# Antibody Fv design against HypA

The target is the hydrogenase maturation factor HypA from the PVC group of bacteria. HypA proteins help deliver nickel to hydrogenases.

Target sequence: MHEASIMQNVFDLACDRMRAESATRIVRVRLRVGALAGVVPEALAFAFEAMRAGTPAALAEIEFERVPARLVCRACQREFEPDGFPDACPCCGSWNVDVRHGHELDLVLVEFARED

The binder is an antibody Fv, numbered sequentially along each chain rather than by an antibody scheme.

Starting design: VH: EVQLQESGPSLVKPSQTLSLTCSVTGDSISLVYWSWIRKFPGNKLEYMGYINVAGITYYHPSLKSRISITRDTSKNQYYLQLNSVTTEDTATYYCARSGLEYWGQGTSVTVSS VL: DIVLTQSPATLSVTPGDSVSLSCRASQSVSNDLHWYQQKSHESPRLLIKYTSTSLSGIPSRFSGSGSGTDFTLSINSVETEDFGMYFCQQNRELPRTFGGGTKLEIK

Computed backbone of the complex, before any changes:
Amino acid sequence: MHEASIMQNVFDLACDRMRAESATRIVRVRLRVGALAGVVPEALAFAFEAMRAGTPAALAEIEFERVPARLVCRACQREFEPDGFPDACPCCGSWNVDVRHGHELDLVLVEFARED
Amino acid sequence: EVQLQESGPSLVKPSQTLSLTCSVTGDSISLVYWSWIRKFPGNKLEYMGYINVAGITYYHPSLKSRISITRDTSKNQYYLQLNSVTTEDTATYYCARSGLEYWGQGTSVTVSS
Amino acid sequence: DIVLTQSPATLSVTPGDSVSLSCRASQSVSNDLHWYQQKSHESPRLLIKYTSTSLSGIPSRFSGSGSGTDFTLSINSVETEDFGMYFCQQNRELPRTFGGGTKLEIK
């Protein structure tokens, strides 16, 4: 359900871009997915495979860019990659942290083919 | 930046199973599709199949009864298994990233008694 | 399966010549036709994707054209490093298929 809703939005955006470029087929889609986005590439890829039939993306490949989580401790200003989330600053033990990276869920590339 | 390296035996006897490994650096195998391609003597190329991000495979119809493509994401490796080989399976085997922009160096496999 | 027929099978030229390599598909592949170079003892190298789009780092002397069933790779002023095999490849449908190749060799 969550993955299917995300993927429907991806198909809609990709088709909008396809029409704007006057193309007829989608051949590749690339998503950027943060470690803290609440979804994983494997689940999104499964949803893509289940939903692509009968669409302009029926033969398209989906691929991903992973963005690791990066937090900033407000207490000591250190950037760190958490060992899990939420996580305390490994330097000072503070739980007062901001997320610098990790929430990404972006459509970063759509590649098209054109008919004669 | 992305590098692929094939490994496995260079000689396999007929009726045995050919097993090859592709080791990948500079990219995570869990994020894109990965392919196997082979080149026969005489320069004929054949696309054998892929494994996708969900772990779902595609196989060339002529091979689907004998081929298996698998992966181990913890080792960043993916694998080719081709069962019941004959001398007609003698070829150079390549692993490649989907889009076929990055290829391994290829490994020559001879099937002979 | 979509069959790609490349011609000529062998093309013998002198460095500096300009050449065209042909790829004909058994049915339309739209613009989903791609060109690879393979030199001796090397892996195939993607030169041109989607008929005419050059990859980064590919010399400008390589260009692609065509549509549907008839495609051409052109090499203006062949250099000694260009000799080797050239393959076309289609992604319009599975299985992906390659042409039989054109060998570009020194005259």

The target's site spans a helix (P41, A45, F46, E49), strands carrying basic residues (R25, R28, R30) and acidic ones (E61, E63, E111), and the C-terminal tail (R114 to D116). Heavy-chain loops cover the helix and the strand around F64, while light-chain loops face R25 and the tail. All structures and binding effects here are plausible but computed, not measured.

## The helix face and the charged strands

Round 1 combines heavy-chain L31I/S98D with light-chain S30T, and the predicted interaction loses a great deal of strength against the starting design. Originally, heavy-chain L31 rests on target P41 and F64, heavy-chain S98 hydrogen-bonds to target E61, and light-chain S30 bonds to target R25. The variant cannot be placed reliably. An aspartate near E61 could be repelled, but no single swap can be blamed, and all are dropped.

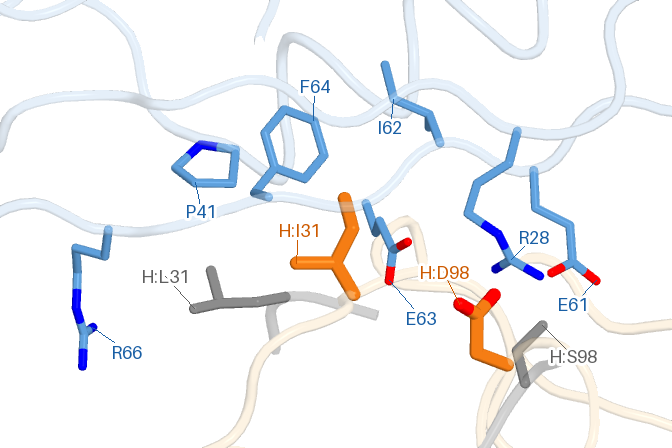
Heavy-chain L31I/S98D laid onto the earlier pose near target P41, E61 and F64, with old side chains gray, new ones orange and target residues blue. Dashes in these pictures mark polar contacts in a single prediction; the text goes by what most predictions agree on, which may be fewer bonds.

Round 2 tries heavy-chain I56S, and modelled binding rises. The CDR-H2 isoleucine lies against target F46 and E49, whereas serine hydrogen-bonds to E49. A hydroxyl probably suits that carboxylate better than a hydrocarbon does, enough to offset losing F46. The swap is carried forward.

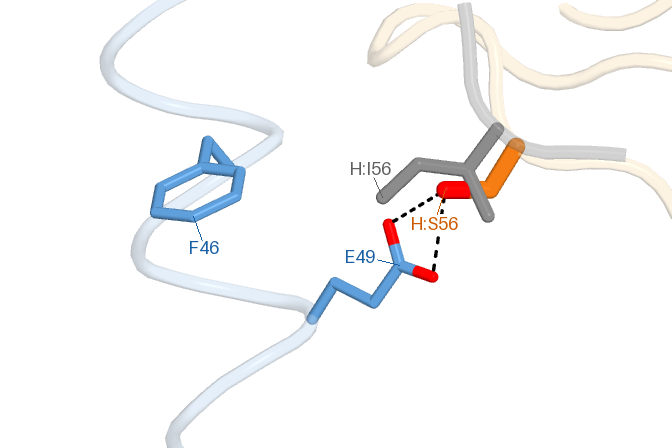
Heavy-chain I56S beside target F46 and E49.

In round 3, introducing light-chain N31D lowers predicted affinity against the best design so far. The CDR-L1 aspartate still touches target A113 and R114 and bonds to the R114 backbone, but the backbone-to-backbone hydrogen bond disappears. So does a salt bridge from heavy-chain E101 to target R28. A neutral amide seems better at holding this loop against the tail, so N31 stays.

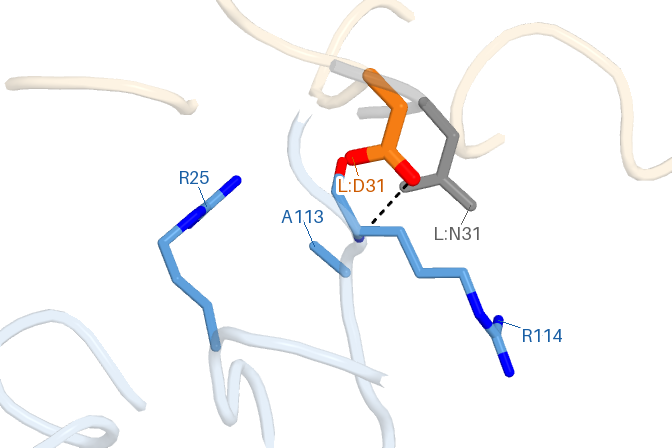
Light-chain N31D with target R25, A113 and R114.

With heavy-chain R97Q in round 4, the predicted interaction gains strength. The CDR-H3 arginine sits close to the like charges of target R28 and R30, while glutamine makes no lasting target contact. Heavy-chain S28 and I29 also gain backbone hydrogen bonds to target R66. Relief from repulsion is the likely benefit, and Q97 is kept.

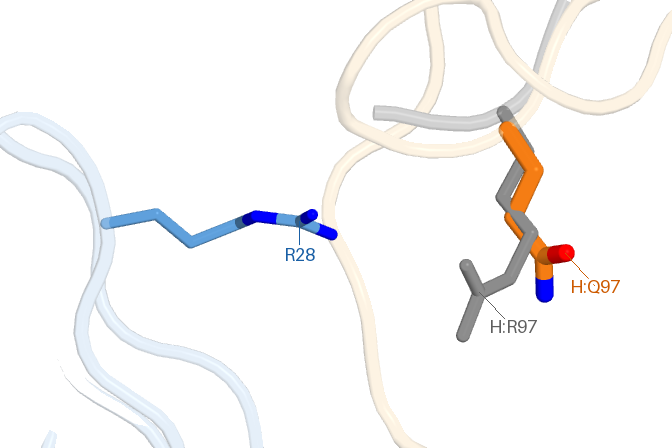
Heavy-chain R97Q near target R28.

Round 5 tests light-chain D32L, and modelled binding drops. The aspartate forms a salt bridge with target R25, which leucine exchanges for nonpolar contact with target V27 and A113. Light-chain N31 also loses its backbone pairing with target R114. The new packing apparently cannot replace the charge pair, so D32 remains.

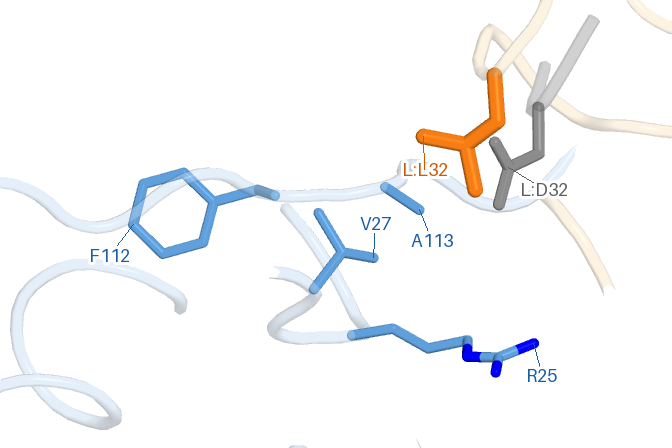
Light-chain D32L among target R25, V27 and A113.

## CDR-H1, CDR-H3 and the light-chain rim

Introducing heavy-chain L31M in round 6 leaves predicted affinity about the same. Like leucine, methionine lies against target P41, F64 and R66 and pairs its backbone with F64. It also reaches target E42, with no evident benefit. Either hydrophobic side chain seems to cover the patch adequately, and L31 is retained.

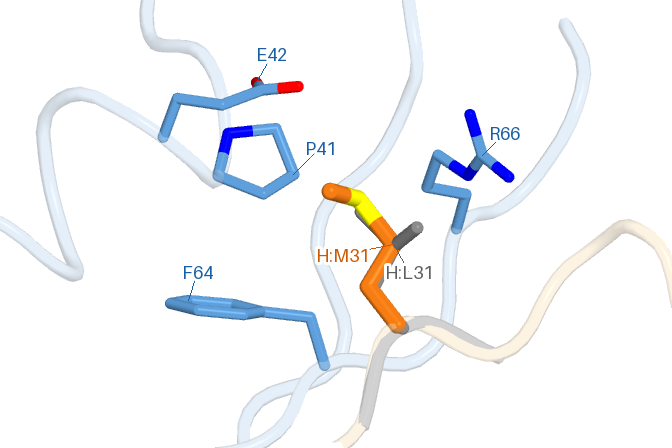
Heavy-chain L31M against target P41, E42, F64 and R66.

In round 7, the interaction made by heavy-chain S98P is predicted to be far weaker than that of the best design so far. The CDR-H3 serine now hydrogen-bonds to target R28 and E63, but proline merely rests against E63. Heavy-chain Y33 and Y50 also lose contact with target E63 and E61, respectively. Proline has no hydroxyl and constrains the backbone, and either could hurt on this polar surface. Serine stays.

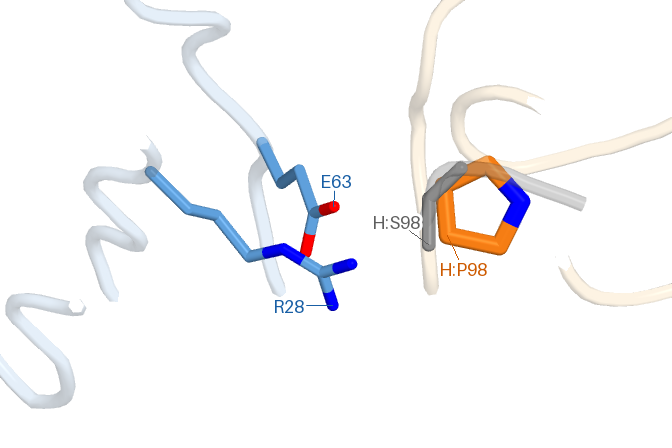
Heavy-chain S98P between target R28 and E63.

Round 8 tries light-chain R92D, and modelled binding holds steady. The CDR-L3 arginine bridges to target E115 but lies against the like-charged target R25. Aspartate bridges to R25 instead. With both charges within reach, the reversal probably just trades one partner for another, and it is not adopted.

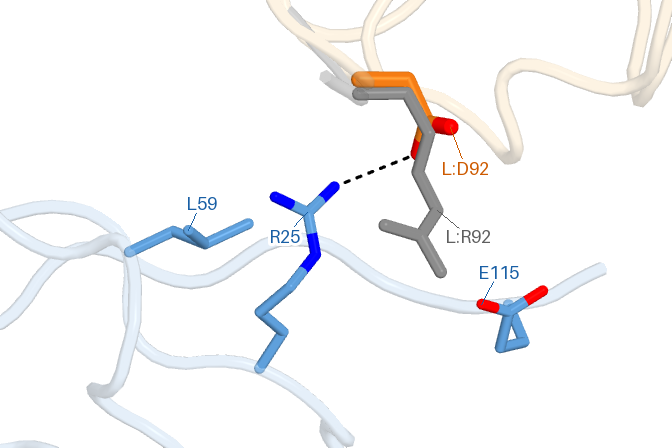
Light-chain R92D with target R25 and E115.

Introducing light-chain S28L in round 9 keeps predicted affinity roughly level. The CDR-L1 serine hydrogen-bonds to target D116, while leucine finds no persistent partner. A bond to the very end of the target, where water probably competes well, seems to be worth little. The design keeps serine.

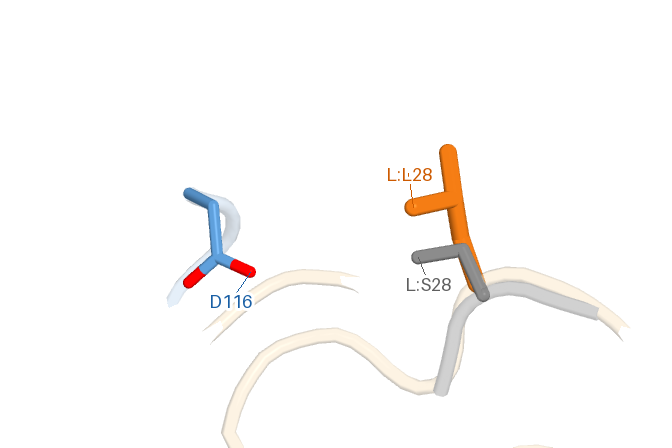
Light-chain S28L near target D116.

With heavy-chain S98Y in round 10, the predicted interaction loses much of its strength. Serine's bonds to target R28 and E63 have no reliable counterpart, because the variant gives no dependable pose. Tyrosine retains a hydroxyl but carries it on a long, bulky ring. Together with the proline result, this suggests a need for a small polar residue, and S98 stays.

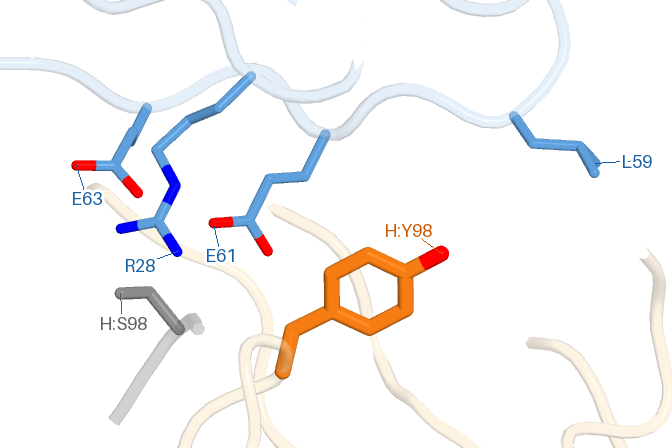
Heavy-chain S98Y among target R28, E61 and E63.

## Along the F64 strand and the adjoining helix

Round 11 tests heavy-chain I29D, and modelled binding falls steeply. This CDR-H1 isoleucine meets target R66 through a backbone hydrogen bond, and the variant's placement is uncertain. A hydrophobic side chain here commonly tucks into the antibody and supports the loop, so a charge may disturb the loop's shape. The swap is discarded.

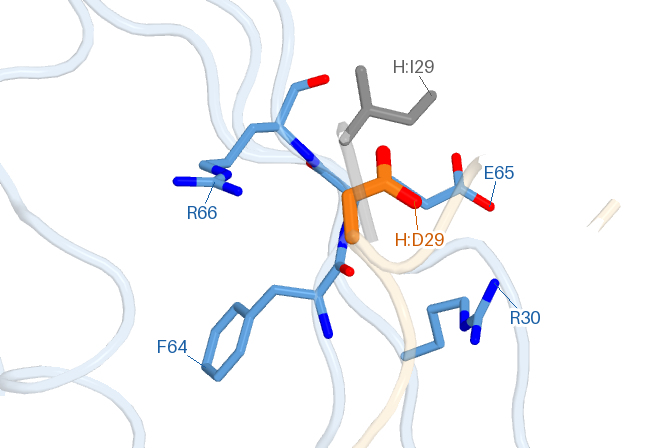
Heavy-chain I29D laid onto the earlier pose near target F64, E65 and R66.

In round 12, introducing heavy-chain L31I alone leaves predicted affinity essentially unchanged. Isoleucine preserves leucine's contacts with target P41, F64 and R66, including the backbone bond to F64. This suggests that the loss in round 1 owes more to the other swaps or to the combination. Leucine remains in place.

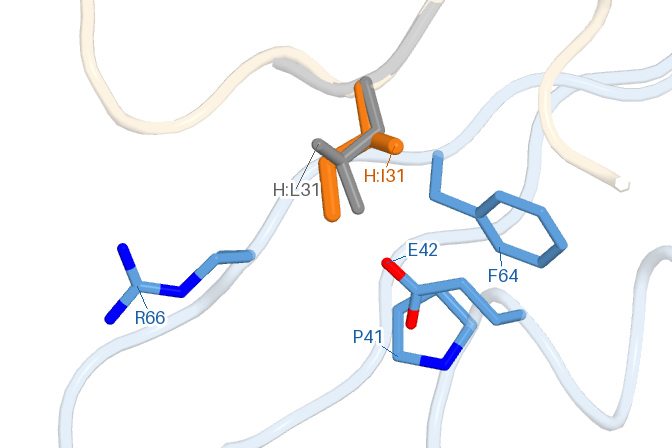
Heavy-chain L31I against target P41, F64 and R66.

The interaction made by heavy-chain I29E in round 13 is predicted to be much weaker than that of the best design so far. Again there is no trustworthy pose to set against isoleucine's backbone bond with target R66. A longer acid does not help, which supports the inference that the loop needs a nonpolar residue here. Glutamate is not kept.

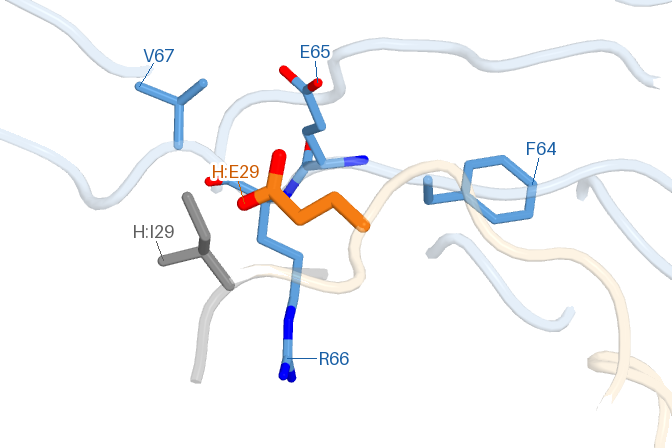
Heavy-chain I29E laid onto the earlier pose near target E65 and R66.

Round 14 tries heavy-chain V32E, and modelled binding drops sharply. The CDR-H1 valine rests against target E63, and glutamate keeps that contact while bringing a like charge to it. Heavy-chain S28 and I29 lose their bonds to target R66, although CDR-H2 gains some contact with the helix. Repulsion from E63 is the simplest explanation, and the swap is dropped.

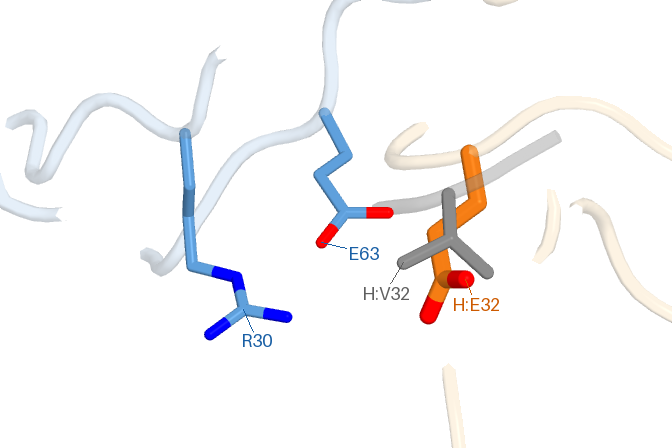
Heavy-chain V32E beside target R30 and E63.

Introducing heavy-chain V53Y in round 15 greatly lowers predicted affinity. The CDR-H2 valine fits against target A45 and F64, where helix meets strand. The tyrosine variant cannot be positioned with confidence, so its contacts are unknown, but the ring is plausibly too large for the space. Valine stays.

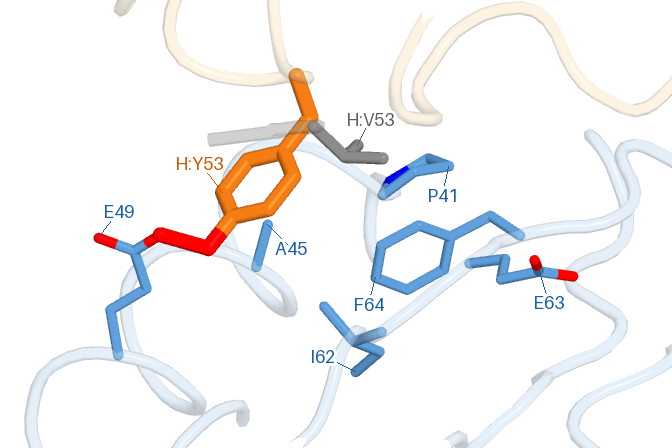
Heavy-chain V53Y near target A45, I62 and F64.

## The C-terminal tail and the heavy-chain contact surface

With light-chain S30G in round 16, the predicted interaction gains strength over the best design so far. The CDR-L1 serine hydrogen-bonds to target R25 and the R114 backbone and touches E115. Glycine only grazes the tail, while light-chain Y50 gains contact with target F112. The contacts do not readily explain the gain, though glycine may let the loop settle more easily. G30 is carried forward.

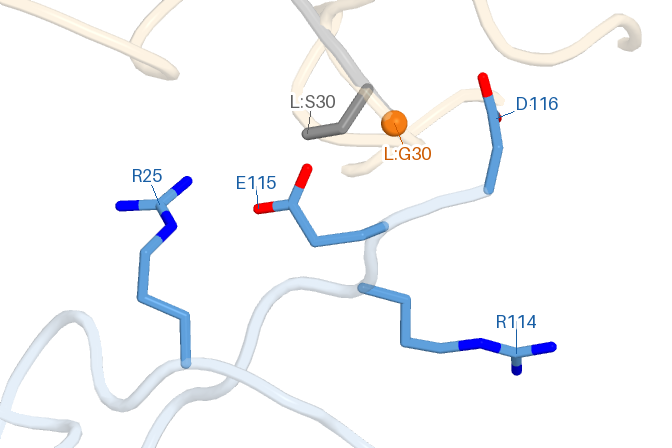
Light-chain S30G with target R25, R114, E115 and D116.

Round 17 tries heavy-chain I29V/V32R/N52A, and modelled binding rises. V29 remains hydrophobic but loses the backbone bond to target R66. R32 keeps valine's contact with target E63 and adds a hydrogen bond to the target F64 backbone, despite lying near the like-charged target R30. A52 gives up asparagine's bond to target E61 and only brushes target E49, while E61 now pairs with heavy-chain S98 and light-chain R96. A positive residue beside E63 would fit the V32E result, but the individual contributions cannot be separated. All three swaps are kept.

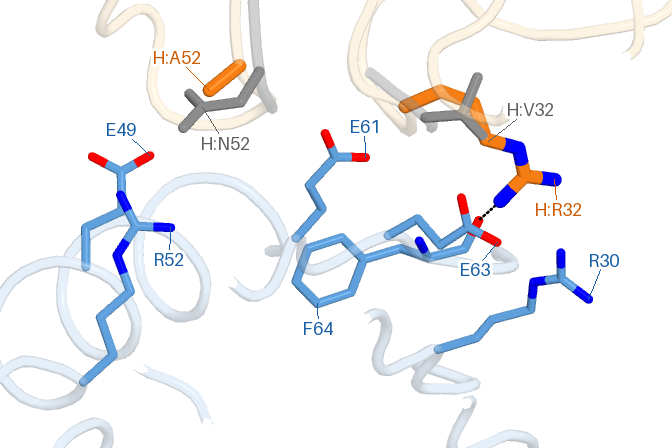
Heavy-chain V32R/N52A with target R30, E49, E61, E63 and F64.

In round 18, introducing heavy-chain V53M lowers predicted affinity. Methionine keeps valine's contacts with target A45 and F64 and extends to P41. However, heavy-chain A54 shifts from target A45 to F46, and heavy-chain S56 loses its bond to target E49. As with tyrosine, extra bulk seems to unseat CDR-H2, so V53 is retained.

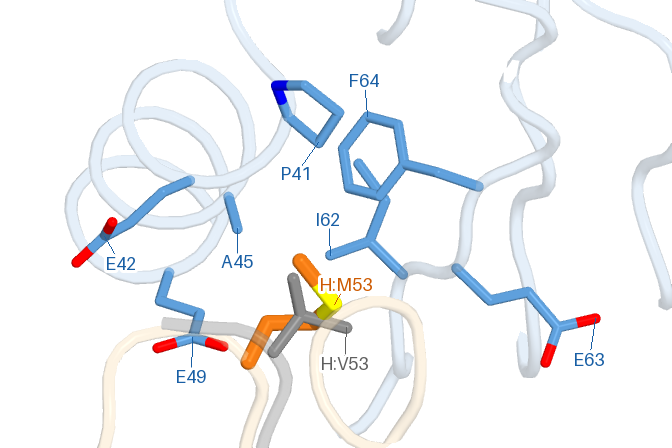
Heavy-chain V53M among target P41, A45, E49 and F64.

## The overall best design

The best design comes from round 17 and carries heavy-chain I29V/V32R/N52A/I56S/R97Q and light-chain S30G. It is predicted to bind far better than the starting design, with a confidently modelled interface.

Final design: VH: EVQLQESGPSLVKPSQTLSLTCSVTGDSVSLRYWSWIRKFPGNKLEYMGYIAVAGSTYYHPSLKSRISITRDTSKNQYYLQLNSVTTEDTATYYCAQSGLEYWGQGTSVTVSS VL: DIVLTQSPATLSVTPGDSVSLSCRASQSVGNDLHWYQQKSHESPRLLIKYTSTSLSGIPSRFSGSGSGTDFTLSINSVETEDFGMYFCQQNRELPRTFGGGTKLEIK

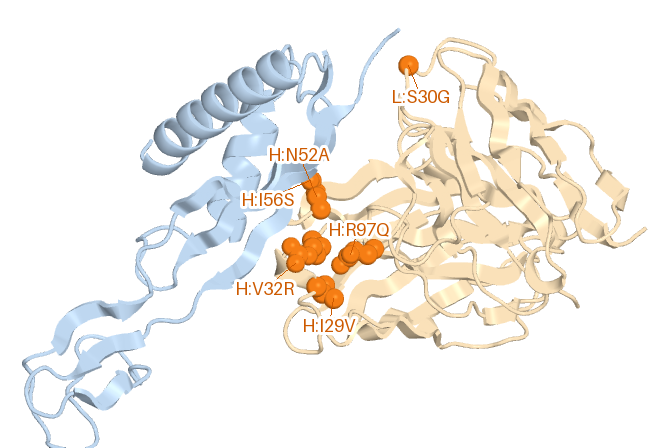
The final complex, with the target pale blue, the binder pale orange and side chains that differ from the start as orange spheres.

## What HypA wants from a binder

On the target's nonpolar patch, the predictions favor moderate size. Heavy-chain position 31 covers target P41 and F64 about equally well with leucine, isoleucine or methionine, and pairs its backbone with F64. Heavy-chain position 53 prefers compact valine against target A45 and F64, while heavy-chain position 29 should stay hydrophobic.

On the charged surface, they favor serine at heavy-chain 56 for target E49, serine at heavy-chain 98 near target E61 and E63, and neutral glutamine at heavy-chain 97 near target R28 and R30. Heavy-chain R32 and A52 are supported only in combination with V29.

Toward the tail, the predictions favor light-chain D32 for its salt bridge with target R25, N31 against the target R114 backbone, and glycine at 30. Light-chain Y50 and R96 contact target E111 and E61 in both the starting and final designs, though neither is varied. Light-chain positions 28 and 92 tolerate the swaps tried.

The predictions argue against acids at heavy-chain 29 and 32 or light-chain 31, arginine at heavy-chain 97, proline or tyrosine at heavy-chain 98, extra bulk at heavy-chain 53, and trading the light-chain D32 salt bridge for nonpolar contact.